# Side-chain substitutions in a minibinder against a Streptomycetaceae oxidoreductase

A methionine on a strand, flanked by helices rich in hydrophobic side chains, marks this site on an SDR family NAD(P)-dependent oxidoreductase from Streptomycetaceae. The binder, a 66-residue miniprotein, lays a helix and a strand against it. All structures and binding effects described here are computed, not measured.

Target sequence: MFIGPAQRPTEATGEPNFRGVLHSAREAARPMTAQGSGSIVTMASGAIDTGARGLLCYSVSKAAVVQLTRTLATELGPYGIRANAVAPGFIRTPMTARHNEQTQARAEEALIRAAPLGRVGSPEDVAGSVLFLASDVSAFTTGQILRPNGGVAMPW

Starting binder, the first running best: MSLLEQITDAIMELRAEFNDENRQKLHALLEQYLKENPEYGVKEVEVKIHGEGLPGPQFIDIIFRR

Folding the sequences together gives this model.
Amino acid sequence: MFIGPAQRPTEATGEPNFRGVLHSAREAARPMTAQGSGSIVTMASGAIDTGARGLLCYSVSKAAVVQLTRTLATELGPYGIRANAVAPGFIRTPMTARHNEQTQARAEEALIRAAPLGRVGSPEDVAGSVLFLASDVSAFTTGQILRPNGGVAMPW
Amino acid sequence: MSLLEQITDAIMELRAEFNDENRQKLHALLEQYLKENPEYGVKEVEVKIHGEGLPGPQFIDIIFRR
């Protein structure tokens, strides 16, 4: 139940400037094309794999990040530049642990039950995925979505 | 808090609120980690917020250069 206005980002008046955002991302990558190497990691969300109530605008924006990542990979690949996204699942951080522990414990129990790995994410799980994609160990990975989510979602 | 924990927290904070303070915090932590872990082969890191001040979706990139 949404009681009262939360301060949400309002949609801009007029049409979304998707072309401008895409162009801005390409321009940020331009110095790397001269170097002929590099790795770009975009941040998506597990919301791309669910239809969770109340997350319409958020989940659609994160799906756009996924498609942007694929397009960057295609366009920048010839220059030796990789582009991948990370879509984290539920990650327990000090910030999440400070709020309403009883409600969070119930949500965590459900996630633990759903996750094949039997736990929610730890503090290292997101950073580890990002750093893996930063390194040459992932040199053959581009245009992909890495999902550190403990197996809660297994999209095709 | 370990450095990896701080990086994850900074990523989640920046995702929740796109601003230069949060961008700089994440950048500094990544820079520190990569200096301490040179085996990653990364010499420069950049954290970018795209779409700031424009209509449409905003997002972040983390850019790693050799």

## Round 1: I60K

Does I60K make the binder hold the target more tightly or more loosely?

Result: More loosely, by prediction. Ile60, on the binder's second strand, packs against target Met43. Lysine keeps that contact, but binder Arg15 loses its packing on Met43 and Pro88. A positive charge may sit poorly on this hydrophobic patch.

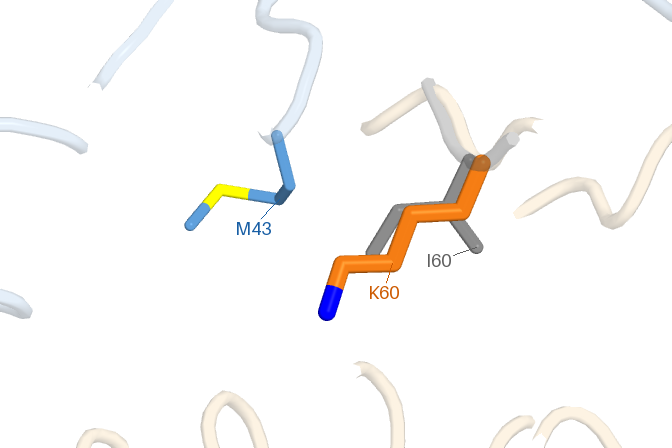
I60K beside target Met43, with the old side chain gray, the new one orange and target residues blue. These views use one predicted model apiece and draw its polar contacts as dashes; the description keeps to bonds found in a majority of the models.

## Round 2: I60T

What is the call on I60T: keep, cut or indifferent?

Result: Indifferent; predicted binding is about flat, so Ile60 stays. Threonine trades packing on target Met43 for a backbone hydrogen bond to it. A small, uncharged, branched side chain seems tolerable where lysine is not.

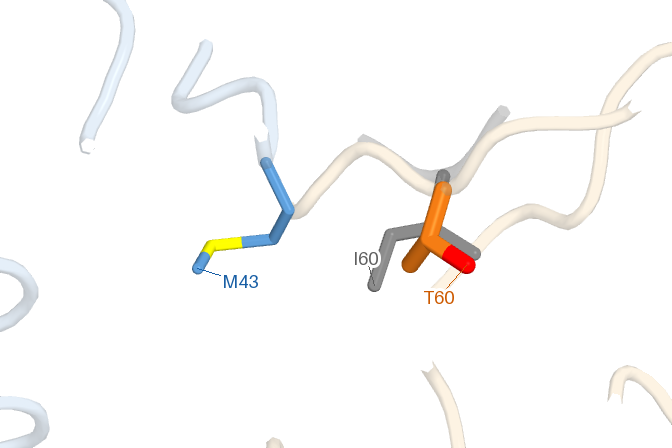
I60T beside target Met43.

## Round 3: L4I

Does L4I help or harm binding?

Result: Neither, really, in the model. In the binder's first helix, isoleucine keeps leucine's packing on target Glu124 and adds Ala127. These similar side chains appear interchangeable, and Leu4 stays.

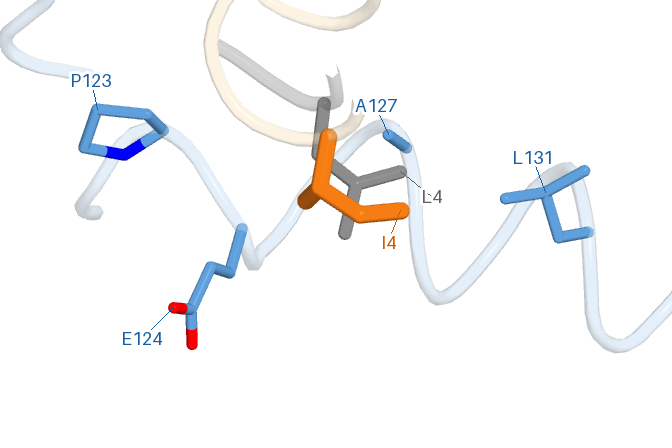
L4I with target Pro123, Glu124, Ala127 and Leu131.

## Round 4: Y40F and F64R

What is the likely effect of Y40F with F64R?

Result: Likely a large loss, with no reliable bound structure. In the running best, loop residue Tyr40 rests on target Leu131 and Ser135. Strand residue Phe64 pairs its backbone with target Ser39 and covers Val41, Val130 and Ala134. Burying arginine there would plausibly be costly, though the pair leaves the blame unresolved.

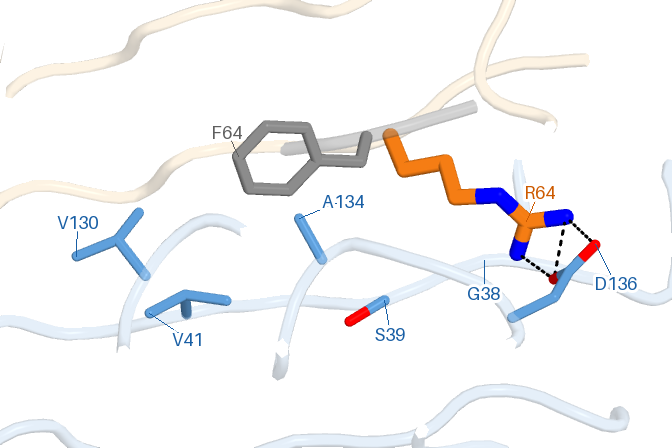
F64R with target Ser39, Val41, Val130 and Ala134.

## Round 5: H50R and I62L

Suppose H50R and I62L are introduced. What happens to binding?

Result: It likely improves, and this becomes the running best. On the binder's first strand, His50 hydrogen-bonds to target Ser24 and packs on Ala25; arginine gives up Ser24 and lies along Val21 and Ala25. Binder Leu62 keeps isoleucine's backbone bond to target Val41 and adds packing on Val41 and Val130. Fuller hydrophobic coverage may explain the gain, but neither substitution can be credited alone.

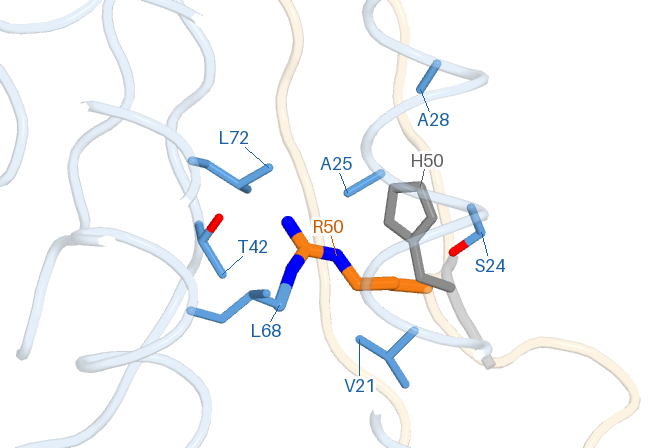
H50R with target Val21, Ser24, Ala25 and Leu68.

## Round 6: L4F and F64M

With L4F and F64M, does the binder hold more tightly or more loosely?

Result: Far more loosely, by prediction; the model cannot place it with confidence. Phenylalanine may crowd the spot where binder Leu4 meets target Glu124 and Ala127, or flexible methionine may poorly replace the ring of Phe64.

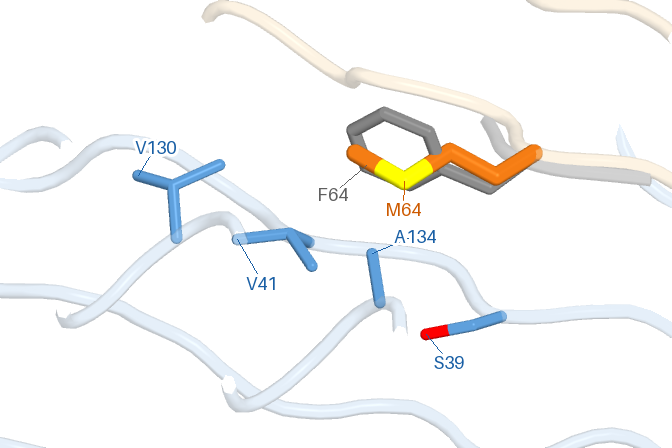
F64M with target Ser39, Val41, Val130 and Ala134.

## Round 7: L62W

Keep, cut or indifferent on L62W?

Result: Cut; predicted binding worsens sharply, and no dependable complex emerges. Binder Leu62 fits against target Val41 and Val130 where the strands pair. Tryptophan is probably too bulky for a space that accepts leucine or isoleucine.

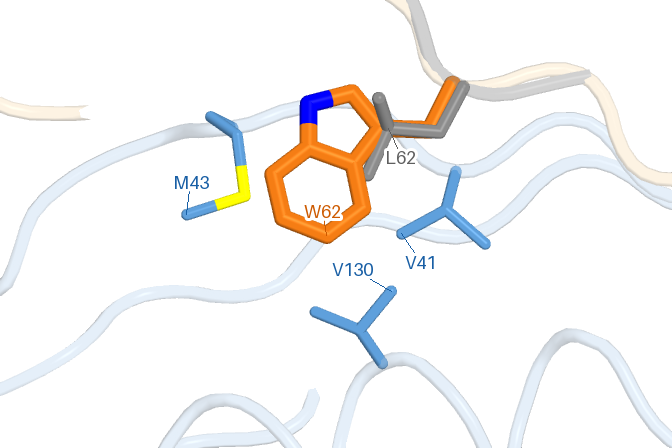
L62W with target Val41, Met43 and Val130.

## Round 8: F64T

Put plainly, does F64T help or harm?

Result: It harms predicted binding greatly, leaving the binder's placement uncertain. Changing binder Phe64 is thus enough to cause a large loss. Small, polar threonine presumably cannot cover target Val41, Val130 and Ala134 as the ring does.

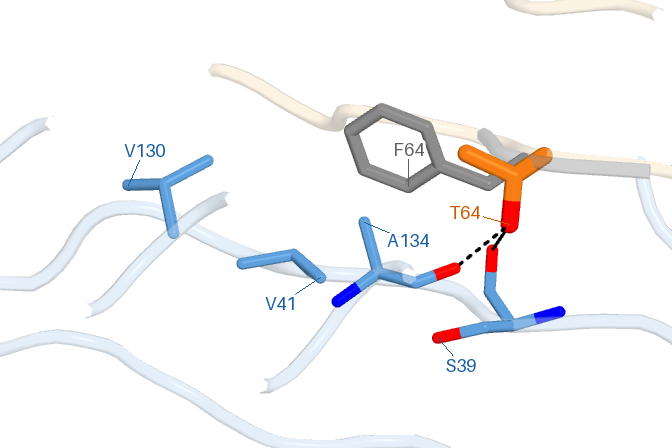
F64T with target Ser39, Val41, Val130 and Ala134.

## Round 9: L4F and F64N

What is L4F with F64N likely to do?

Result: Likely a large loss, again without a trustworthy bound model. Asparagine would bring a polar amide to the hydrophobic surface under binder Phe64. That could suffice, so the effect of L4F in the helix remains unknown.

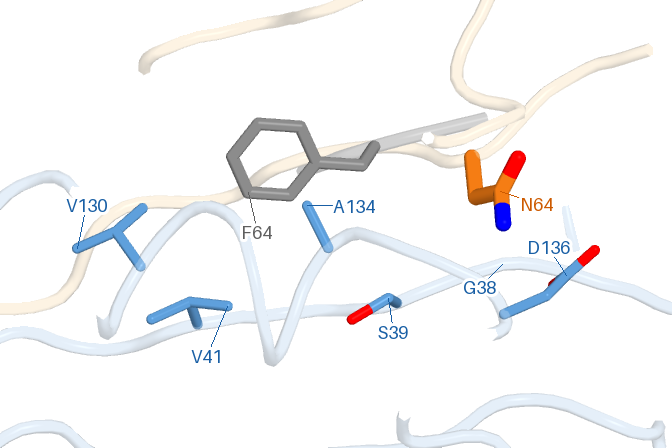
F64N, with the variant laid onto the earlier design's pose, beside target Ser39, Val41, Val130 and Ala134.

## Round 10: D9S and P55L

Suppose the binder carries D9S and P55L. How does binding respond?

Result: It probably weakens. In the first helix, Asp9 packs on target Pro94, whereas serine only grazes Thr93 and Pro94. Loop residue Pro55 brushes target Asn17, and leucine finds no lasting contact. Lost packing or a floppier loop could be responsible.

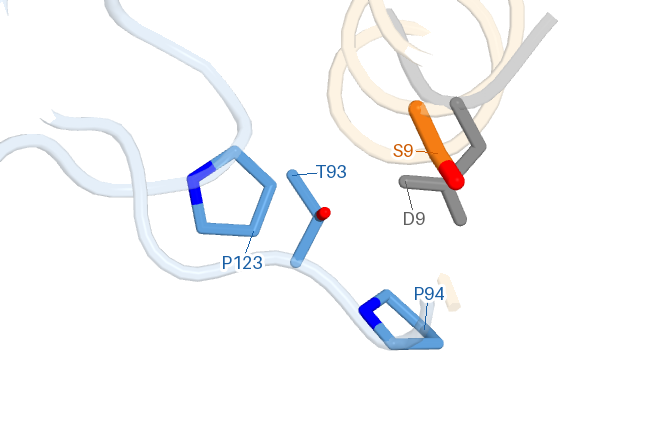
D9S with target Thr93, Pro94 and Pro123.

## Round 11: F59I and F64N

Do F59I and F64N tighten or loosen binding?

Result: They loosen it greatly in the prediction, which settles on no convincing arrangement. Both remove rings from the binder's second strand, where Phe59 packs on target Val21, Ser61 and Val65. Given the other results for Phe64, this says little about F59I itself.

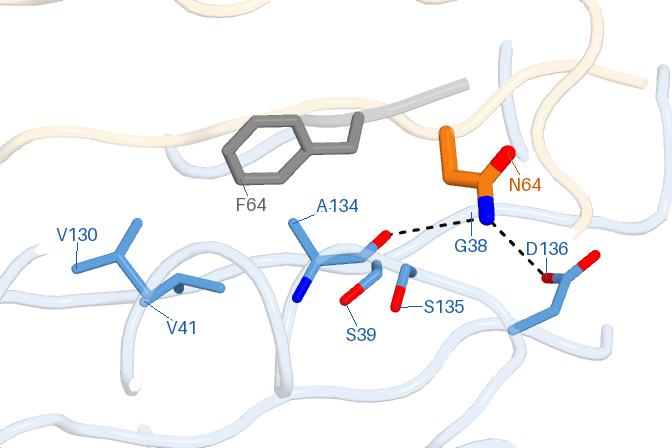
F64N with target Ser39, Val41, Val130 and Ala134.

## Round 12: L54I and G56R

What is the call on L54I with G56R?

Result: Cut; predicted binding is far worse. Neither leucine nor isoleucine at binder position 54 holds steady contact here, and arginine loses the light touch of Gly56 on target Asn17. These contacts hardly explain so large a loss. The loop may need glycine's backbone freedom.

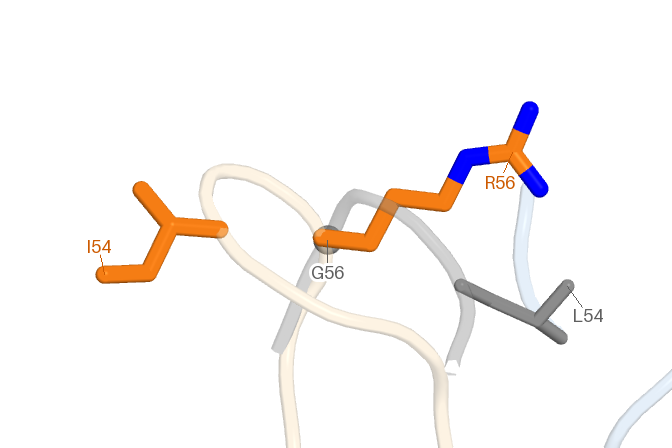
L54I and G56R, with the old binder laid onto the new pose and no target residue close enough to draw.

## Round 13: I63L and R66L

Do I63L and R66L help or harm?

Result: They harm predicted binding. On the binder's second strand, Leu63 keeps isoleucine's contact with target Met32 and adds Ala28 and Ile40. Terminal Leu66 keeps arginine's backbone bond to target Gln35 and adds packing on Gly38. Binder Asp61 loses a hydrogen bond to target Thr42, but the contacts offer no clear explanation.

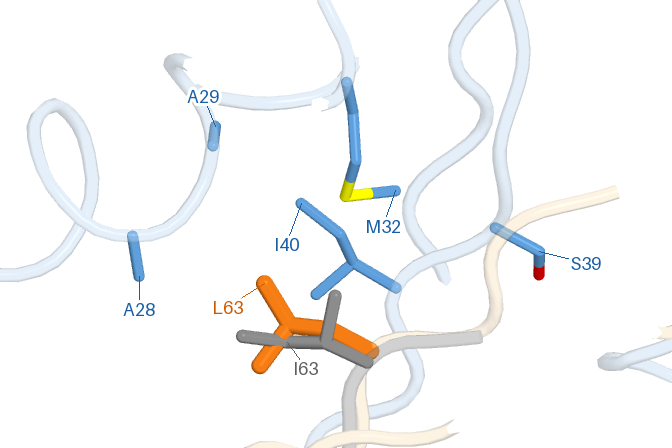
I63L with target Ala28, Met32 and Ile40.

## Round 14: Y40K

What is the likely effect of Y40K?

Result: Likely a large loss. Binder Tyr40 packs on target Leu131 and Ser135, while lysine only skims Ser135 and Asp136. Binder Val42 also loses target Ala134. Nearness to an acid apparently cannot make up for a ring on this surface.

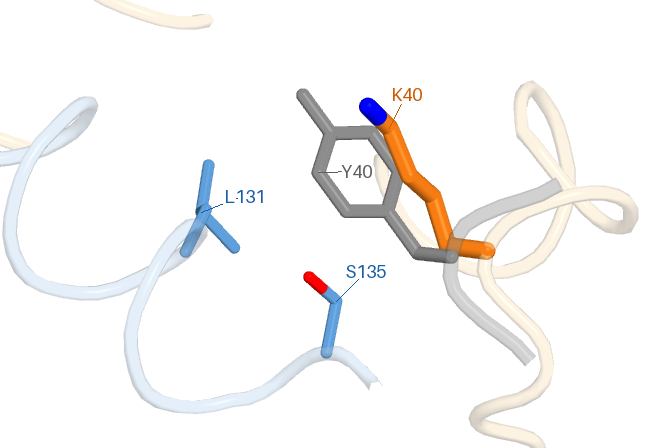
Y40K with target Leu131 and Ser135.

## Round 15: R15E

Suppose R15E is introduced. What happens to binding?

Result: It likely improves greatly, and this becomes the running best. In the binder's first helix, Arg15 hydrogen-bonds to target Tyr58; glutamate instead forms a salt bridge with target Lys62. Reversing the charge plausibly turns repulsion into attraction, outweighing hydrogen bonds lost to target Thr42 and Met43.

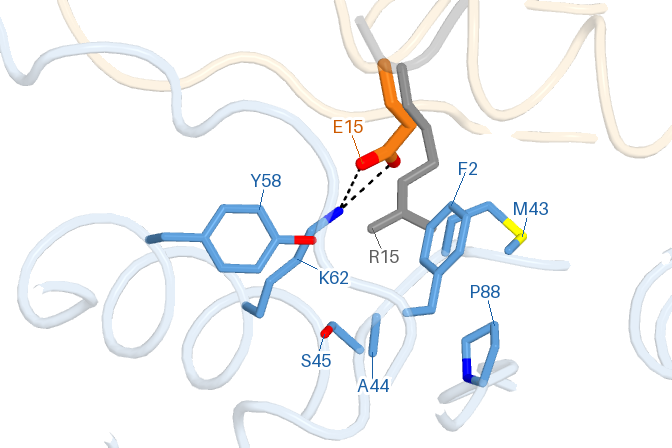
R15E with target Met43, Tyr58, Lys62 and Pro88.

## Round 16: Y40F and L54D

Is binding tighter or looser with Y40F and L54D?

Result: Looser, by prediction. Binder Phe40 keeps tyrosine's packing on target Leu131 and Ser135 and adds Ala134. Binder Leu54 now rests on target Gly20, a contact aspartate loses. That makes L54D the likelier cause, though neither substitution is tested alone.

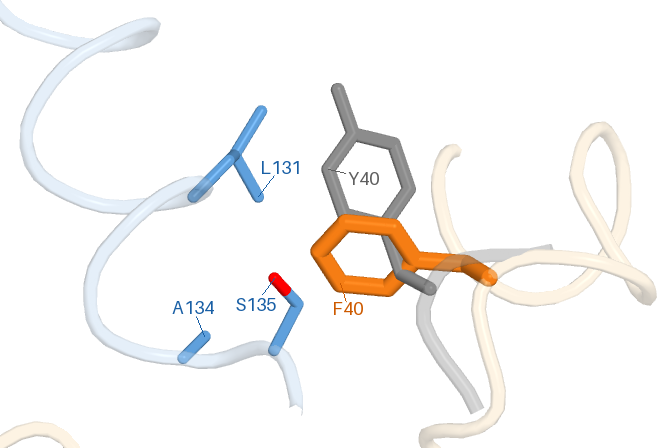
Y40F with target Leu131, Ala134 and Ser135.

## The best design

The overall best carries R15E, H50R and I62L. It is predicted to bind far better than the start, with a confidently modelled interface.

Final binder: MSLLEQITDAIMELEAEFNDENRQKLHALLEQYLKENPEYGVKEVEVKIRGEGLPGPQFIDLIFRR

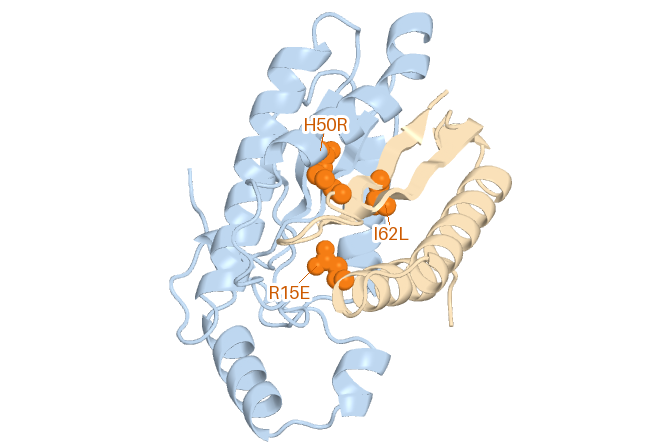
The whole final complex, with the target pale blue, the binder pale orange and side chains that differ from the start as orange spheres.

## What this target wants

The predictions favor a binder strand that pairs with target Ser39 and Val41 and covers the adjoining hydrophobic surface. Phenylalanine suits binder position 64: every variant replacing it loses a reliable bound structure. Position 62 takes a medium aliphatic side chain, and its leucine is favored together with arginine at 50, lying against target Val21 and Ala25.

They also favor glutamate at binder position 15, facing target Lys62, and an aromatic ring at 40, over target Leu131. Position 4 accepts leucine or isoleucine, and position 60 isoleucine or threonine.

The predictions argue against lysine at binder positions 40 and 60, arginine at 15 and tryptophan at 62. Changes to the loop at 54 to 56 also warrant caution, though the evidence comes only from paired substitutions.